The target was a VOC domain-containing protein from the PVC group, possibly a single domain of it: MNVERVKYVIWANDMDRALNFYETVFDGEIAKRSEVISEVVVAGATIGIHGGGEGSVTWTGMTFQVADVVQGASEVKAAGGTLTREPQEEDGEPPHLAMCRDPEGNEFMLTRKRS

The starting design was a 73-residue minibinder: DIPERLRELLRRLLRATTDPKTRRSIRFMLKAVDYFETLGSPEELVVFLRAFSERNPKAREIYKRLEREVIGQ

Predicted structure:
């Protein structure tokens, strides 16, 4: 099987707010924009955003691996997201994990490669 | 024509519904009909409407009506 694309699906109450969040925080490329379905490309993966969300908190399973979880968590907050778990140092190493929520209620993780 | 039959039923249900949240769900389903008629397919529309109804409680009874009267024909 040759997979050409992997697409995740999340839901948004405010499509413009959702698109702005993923564009700002993750330098996402908006590949499709509409009130019903939009698509944002991040690191070769497609995030499909379905309109009509009602802001329900949803664990999406999305994990964004970044170089600096503390800086990433700060950018999430600055863009209108929230943290559900602050980045915490483990065994004298930089934090490996932050638990985040976008403005639409979609929960995801920021991670970093472990040494 | 599945998209047009869905649009007609959704418009009828919208006129008969007073609950604001249910009305908002019906209006969004109408936007989805327009989207998939232009940029997709009737099959994709049905998949989308089912997924929407599973995540939106106010849309569930509306979707059951669509399935019974149009999609399941």
């Amino acid at each position: 099987m040759n997979v050409e694309r992997v697409k995740y699906v999340i839901w948004a109450n405010d499509m413009d707010r959702a698109l702005n969040f993923y564009e700002t925080v993750f330098d996402g490329e908006i590949a499709k924009r509409s009130e019903v379905i939009s698509e944002v490309v991040v690191a070769g993966a497609t995030i499909g955003i379905h309109g009509g969300g009602e802001g329900s908190v949803t664990w999406t399973g999305m994990t964004f691996q970044v170089a600096d979880v503390v800086q990433g968590a700060s950018e999430v907050k600055a863009a209108g997201g929230t943290l559900t778990r602050e980045p915490q140092e483990e065994d004298g190493e930089p934090p490996h994990l932050a638990m985040c929520r976008d403005p639409e209620g979609n929960e995801f993780m920021l991670t970093r490669k472990r040494s | 024509d599945i998209p047009e039959r869905l649009r007609e039923l959704l418009r009828r249900l919208l006129r008969a519904t007073t609950d604001p949240k249910t009305r908002r769900s019906i209006r969004f389903m109408l936007k989805a009909v327009d989207y998939f008629e232009t940029l997709g397919s009737p099959e994709e529309l049905v998949v989308f409407l089912r997924a929407f109804s599973e995540r939106n409680p106010k849309a569930r009874e509306i979707y059951k009506r669509l399935e019974r009267e149009v999609i399941g024909q």

The site ran across the target's strand residues Trp11, Ile37 and His50 and the neighbouring loops. On the binder's second helix, Phe28, Tyr35 and Phe36 covered the region around target Val36 and Ile37, while Lys31 made a salt bridge with target Glu35. On its third helix, Phe48, Ala51, Phe52 and Arg55 gathered around target Trp11. All the structures and binding effects here were predicted, and none were measured.

We begin with p.Ala51Gly and p.Arg55His, after which predicted affinity stood below that of the baseline, our starting design. Histidine still lay against target Trp11, but glycine only grazed it. Losing alanine's methyl group may have loosened both that contact and the helix.

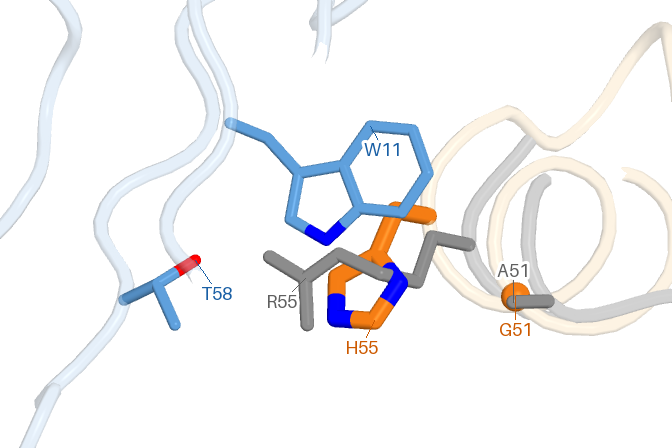
Edits p.Ala51Gly and p.Arg55His near target Trp11, with old side chains gray, new ones orange and target residues blue. These views use one predicted model apiece and draw its polar contacts as dashes; a bond that most other predictions lack is treated as absent in the text.

Carrying p.Phe28Gln and p.Phe48Leu, the binder was predicted to interact far more weakly than the baseline, and could not be placed reliably. Binder Phe28 had covered target Val36, Gly51 and Gly52, and Phe48 had touched target Trp11, Val36, Ile37 and His50. Removing both rings probably hollowed out the interface.

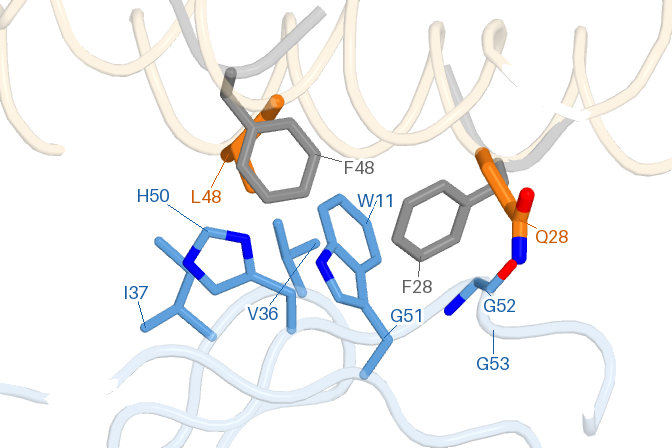
Edits p.Phe28Gln and p.Phe48Leu, laid onto the earlier pose by target Trp11, Val36 and Gly51.

For the mutant with p.Ala32Gln and p.Tyr35Lys, modelled binding was far worse, with no dependable pose. Binder Ala32 had just brushed target Val36, while Tyr35 had rested on target Ser34, Val36 and Ile37. Flexible polar chains presumably suited this largely greasy patch poorly.

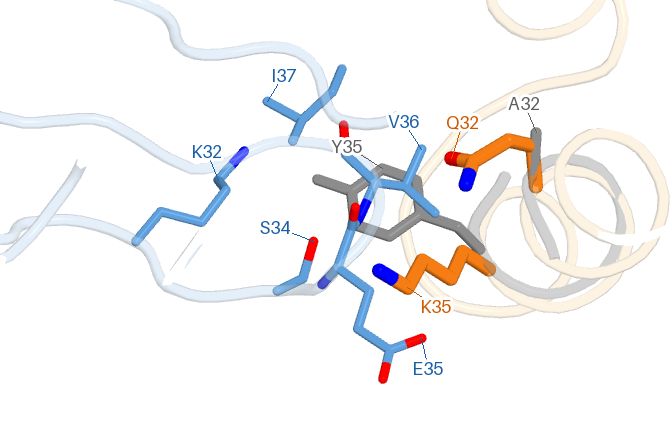
Edits p.Ala32Gln and p.Tyr35Lys, laid onto the earlier pose by target Ser34, Val36 and Ile37.

Predicted affinity after p.Phe36Ile and p.Asn56Tyr fell below the baseline's. Isoleucine lost phenylalanine's contact with target Ile37. Tyrosine traded asparagine's hydrogen bond to target Glu54 for packing along target Trp11 and Gly52 to Glu54. Binder Arg24 gained hydrogen bonds too, but the gains apparently did not cover the losses.

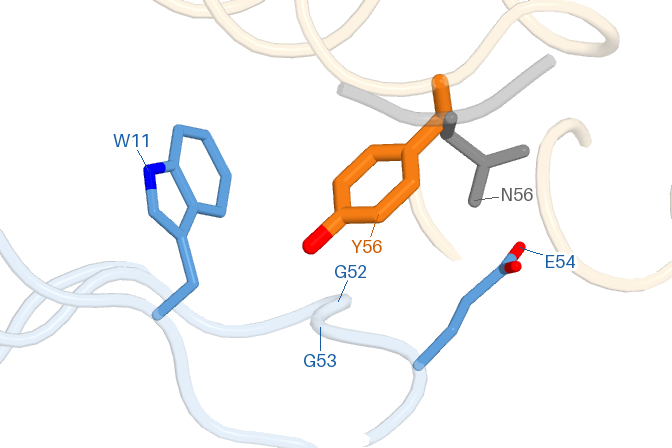
Edit p.Asn56Tyr beside target Trp11, Gly52, Gly53 and Glu54.

With p.Phe28Leu and p.Phe48Ile, the computed interaction was far weaker than the baseline's, and the pose was uncertain. Both replacements were hydrophobic, so greasiness alone seemed insufficient. The broad rings probably covered target Val36 and its neighbours in a way branched chains could not.

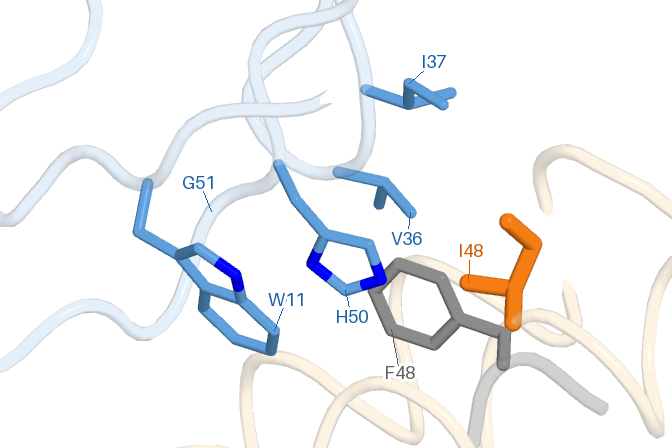
Edit p.Phe48Ile near target Trp11, Val36, Ile37 and His50.

For the p.Phe48Tyr and p.Arg55His mutant, the interface was expected to bind worse. Tyrosine hydrogen-bonded to the backbone of target Val36 and Gly51, but lost the old ring's contact with target Trp11, which histidine still touched. Either edit could have been responsible, and the starting design remained the baseline.

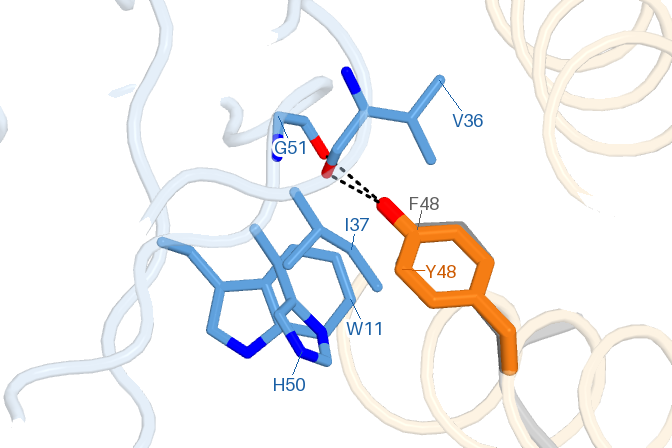
Edit p.Phe48Tyr among target Trp11, Val36, Ile37, His50 and Gly51.

After p.Arg24Lys and p.Phe52Met, predicted affinity stood above the baseline's, and both edits were kept. Arginine had only skimmed target Glu54, whereas lysine hydrogen-bonded to target Asn13. Methionine preserved the packing against target Trp11 and Gly52, and binder Asn56 shifted its hydrogen bond from target Glu54 to the Gly52 backbone. The new polar link or methionine's flexibility may have helped.

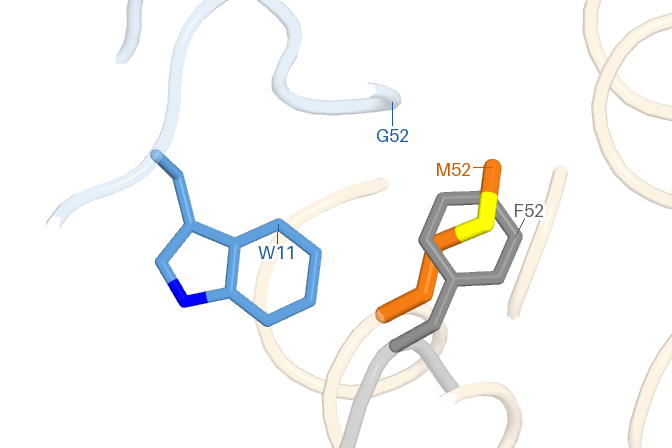
Edit p.Phe52Met beside target Trp11 and Gly52.

Carrying p.Arg55His and p.Pro57Ser, the binder formed a stronger predicted interaction, and this mutant became the baseline. Histidine stayed on target Trp11 and added a backbone-to-backbone hydrogen bond with target Glu54. Proline had merely leaned on that glutamate, but serine bonded to it through both backbone and side chain. Proline has no amide hydrogen to donate, so replacing it plausibly opened this network.

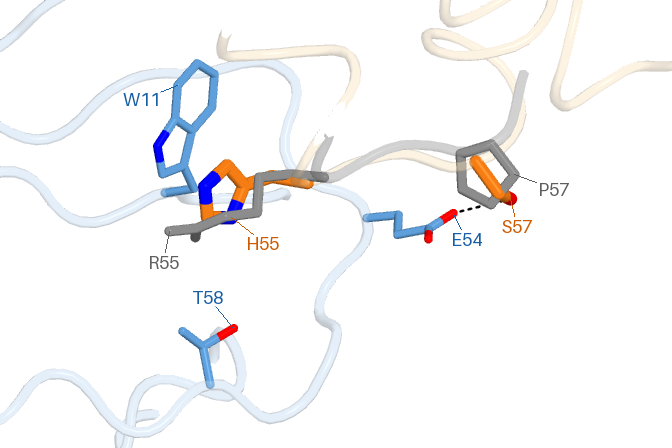
Edits p.Arg55His and p.Pro57Ser near target Trp11 and Glu54.

For the mutant with p.Ala32Glu and p.His55Tyr, modelled binding was far worse, and no trustworthy pose emerged. Glutamate may have brought charge and bulk too close to target Val36, or tyrosine may have disturbed the fit histidine had with target Trp11 and Glu54.

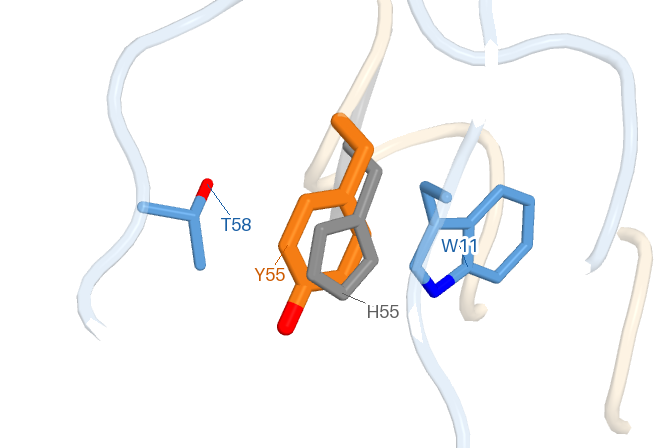
Edit p.His55Tyr near target Trp11 and Thr58.

Predicted affinity after p.Ala32Phe and p.Tyr35Val lay far below the baseline's, again without a reliable placement. Binder Tyr35 had been hydrogen-bonding to target Lys32 while covering target Val36 and Ile37. Valine had no hydroxyl and less reach, and a ring in alanine's place may have crowded the interface.

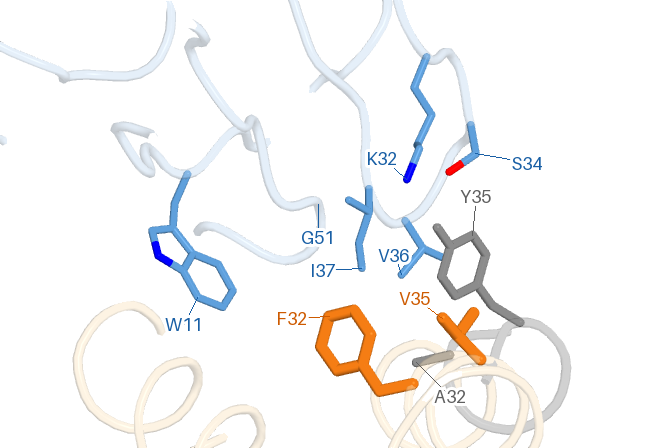
Edits p.Ala32Phe and p.Tyr35Val near target Lys32, Val36 and Ile37.

With p.Phe48Leu and p.His55Ile, the computed interaction was weaker than the baseline's. Leucine held target Ile37 and His50 but no longer reached Trp11 or Val36. Isoleucine stayed on target Trp11, exchanging the backbone bond to target Glu54 for one to target Ser56. The smaller footprint of leucine was a plausible cost.

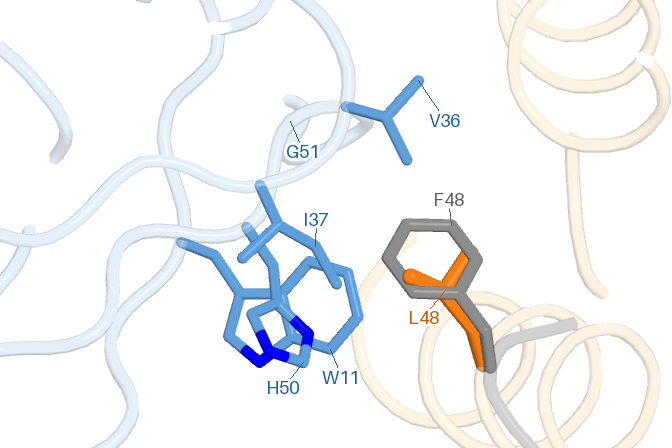
Edit p.Phe48Leu near target Trp11, Val36, Ile37 and His50.

For the p.Phe36Gly and p.Ser57Asn mutant, the interface was expected to bind far worse. Glycine gave up the contact with target Ile37 and may have destabilized the binder's second helix. Asparagine kept the backbone bond to target Glu54 but lost the one made by serine's side chain.

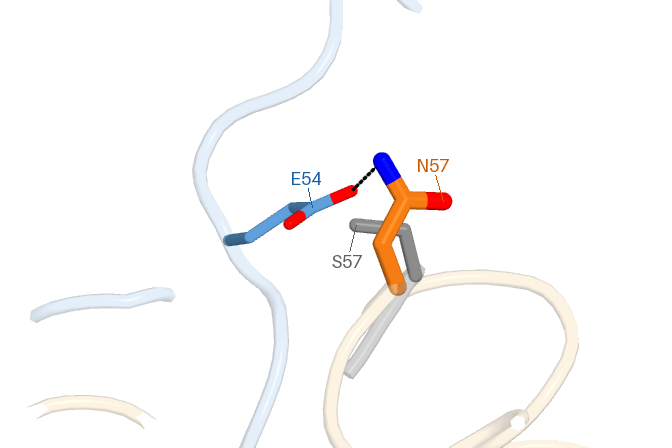
Edit p.Ser57Asn beside target Glu54.

After p.Phe28Gln and p.Phe48Asn, predicted affinity stood far below the baseline's. Glutamine hydrogen-bonded to the backbone of target Glu35 and asparagine to target His50, but neither touched target Val36 as the rings had. Binder Tyr35 also slipped off target Ile37. Hydrogen bonds seemed a poor exchange for buried nonpolar surface.

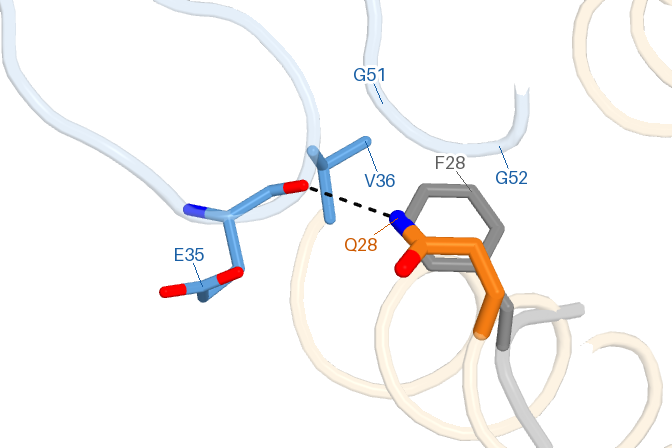
Edit p.Phe28Gln near target Glu35, Val36, Gly51 and Gly52.

Carrying p.His55Gln and p.Ser57Asn, the binder formed a weaker predicted interaction than the baseline. Glutamine touched target Trp11 but lacked histidine's backbone bond to target Glu54, and asparagine again bonded only through its backbone. The thinner network around that glutamate probably explained the decline.

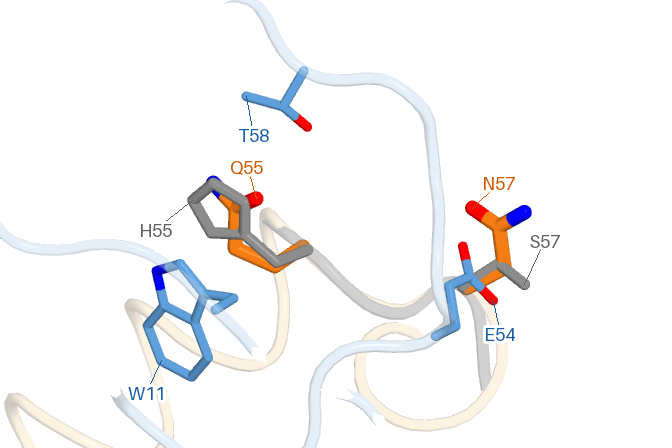
Edits p.His55Gln and p.Ser57Asn near target Trp11 and Glu54.

For the mutant with p.Phe48Tyr and p.Ala51Lys, modelled binding was better, and it became the baseline. This time tyrosine kept all of phenylalanine's packing, target Trp11 included, while bonding to the backbone of target Val36 and Gly51. Lysine, like alanine, lay against that tryptophan, perhaps offering more surface. Because tyrosine had also appeared in a less successful mutant, the credit belonged to the pair in this background.

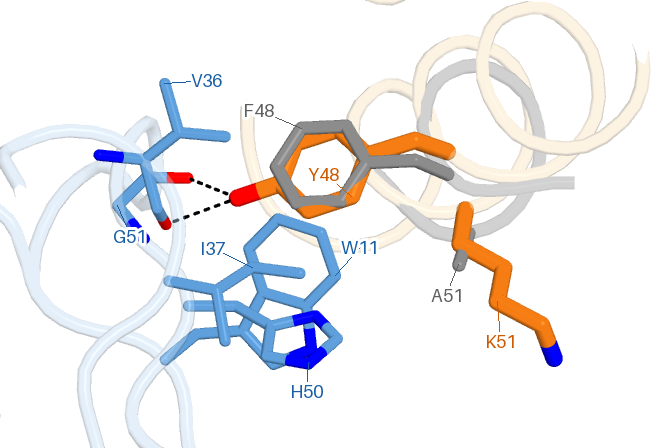
Edits p.Phe48Tyr and p.Ala51Lys among target Trp11, Val36, Ile37, His50 and Gly51.

Predicted affinity after p.Val33Ile and p.Pro42Asp stood about level with the baseline's. Neither binder position touched the target consistently, before or after, which fitted the lack of change. The edits were not kept.

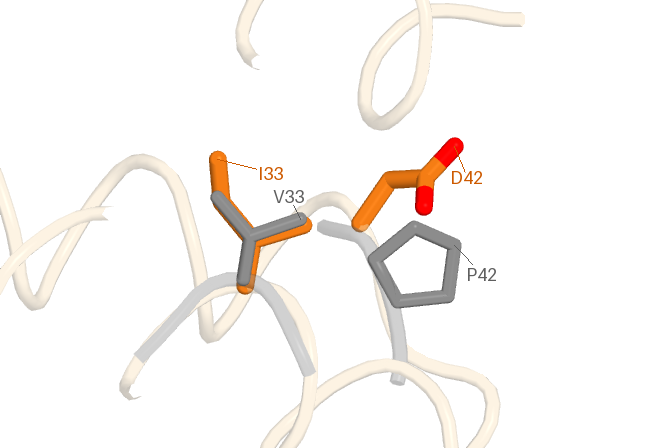
Edits p.Val33Ile and p.Pro42Asp, with no target residue close enough to draw.

With p.Phe28Leu and p.Tyr48Glu, the computed interaction was far weaker than the baseline's. Leucine touched target Glu35 and Gly51 but left Val36 and Gly52. Glutamate bonded to target His50, giving up tyrosine's packing and backbone bonds. A charge probably sat badly in this mostly nonpolar spot.

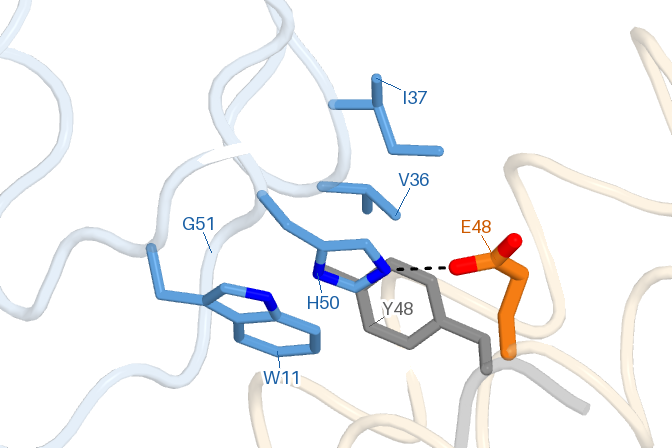
Edit p.Tyr48Glu near target Trp11, Val36, Ile37 and His50.

For the p.Tyr35Val and p.Phe36Trp mutant, the interface was expected to bind far worse. Valine kept target Val36 but lost target Ile37 and the hydrogen bond to target Lys32. Tryptophan made no lasting contact where phenylalanine had at least grazed the target, so its extra size apparently offered no compensation.

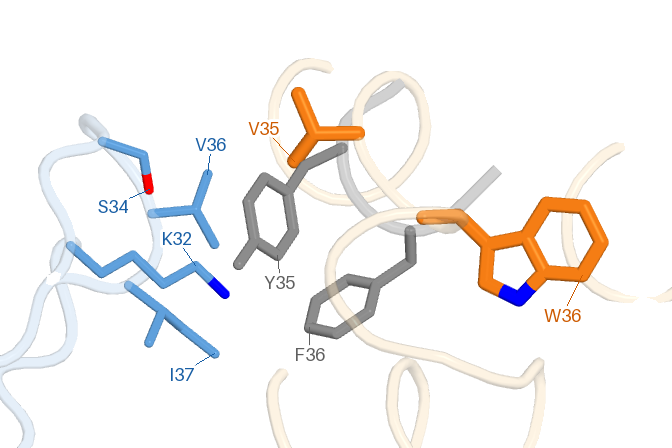
Edits p.Tyr35Val and p.Phe36Trp near target Lys32, Val36 and Ile37.

The best design therefore carried p.Arg24Lys, p.Phe48Tyr, p.Ala51Lys, p.Phe52Met, p.Arg55His and p.Pro57Ser. It had a confidently modelled interface and was predicted to bind far better than the start: DIPERLRELLRRLLRATTDPKTRKSIRFMLKAVDYFETLGSPEELVVYLRKMSEHNSKAREIYKRLEREVIGQ

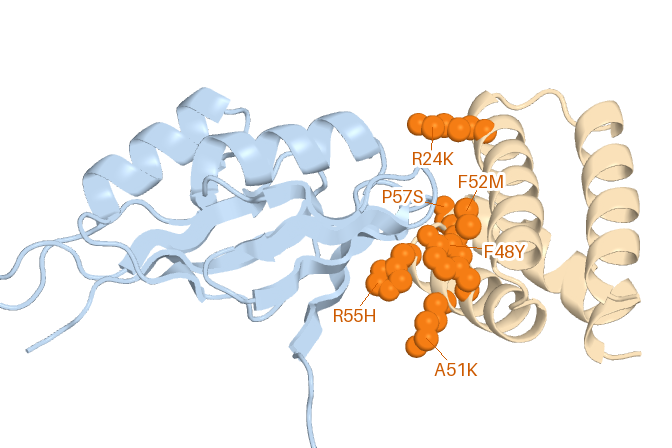
The final complex, with the target pale blue, the binder pale orange and side chains differing from the start as orange spheres.

So what did this target want? The predictions favored aromatic rings at binder positions 28, 35 and 48, spread over target Val36, Ile37 and the Gly51 loop. Tyrosines at 35 and 48 could add hydrogen bonds without surrendering that cover. Around target Trp11, the favored combination was binder Lys51, Met52 and His55. At the edges, it was binder Lys24 reaching target Asn13, Lys31 pairing with target Glu35, Asn56 bonding to the target Gly52 backbone, and Ser57 holding target Glu54.

The predictions went against mutants that swapped the central rings for aliphatic, polar or charged side chains, enlarged binder Ala32, replaced binder Phe36 or put glycine into the contact helices. Since every mutant carried paired edits, these preferences were firmer for the combinations than for any single residue.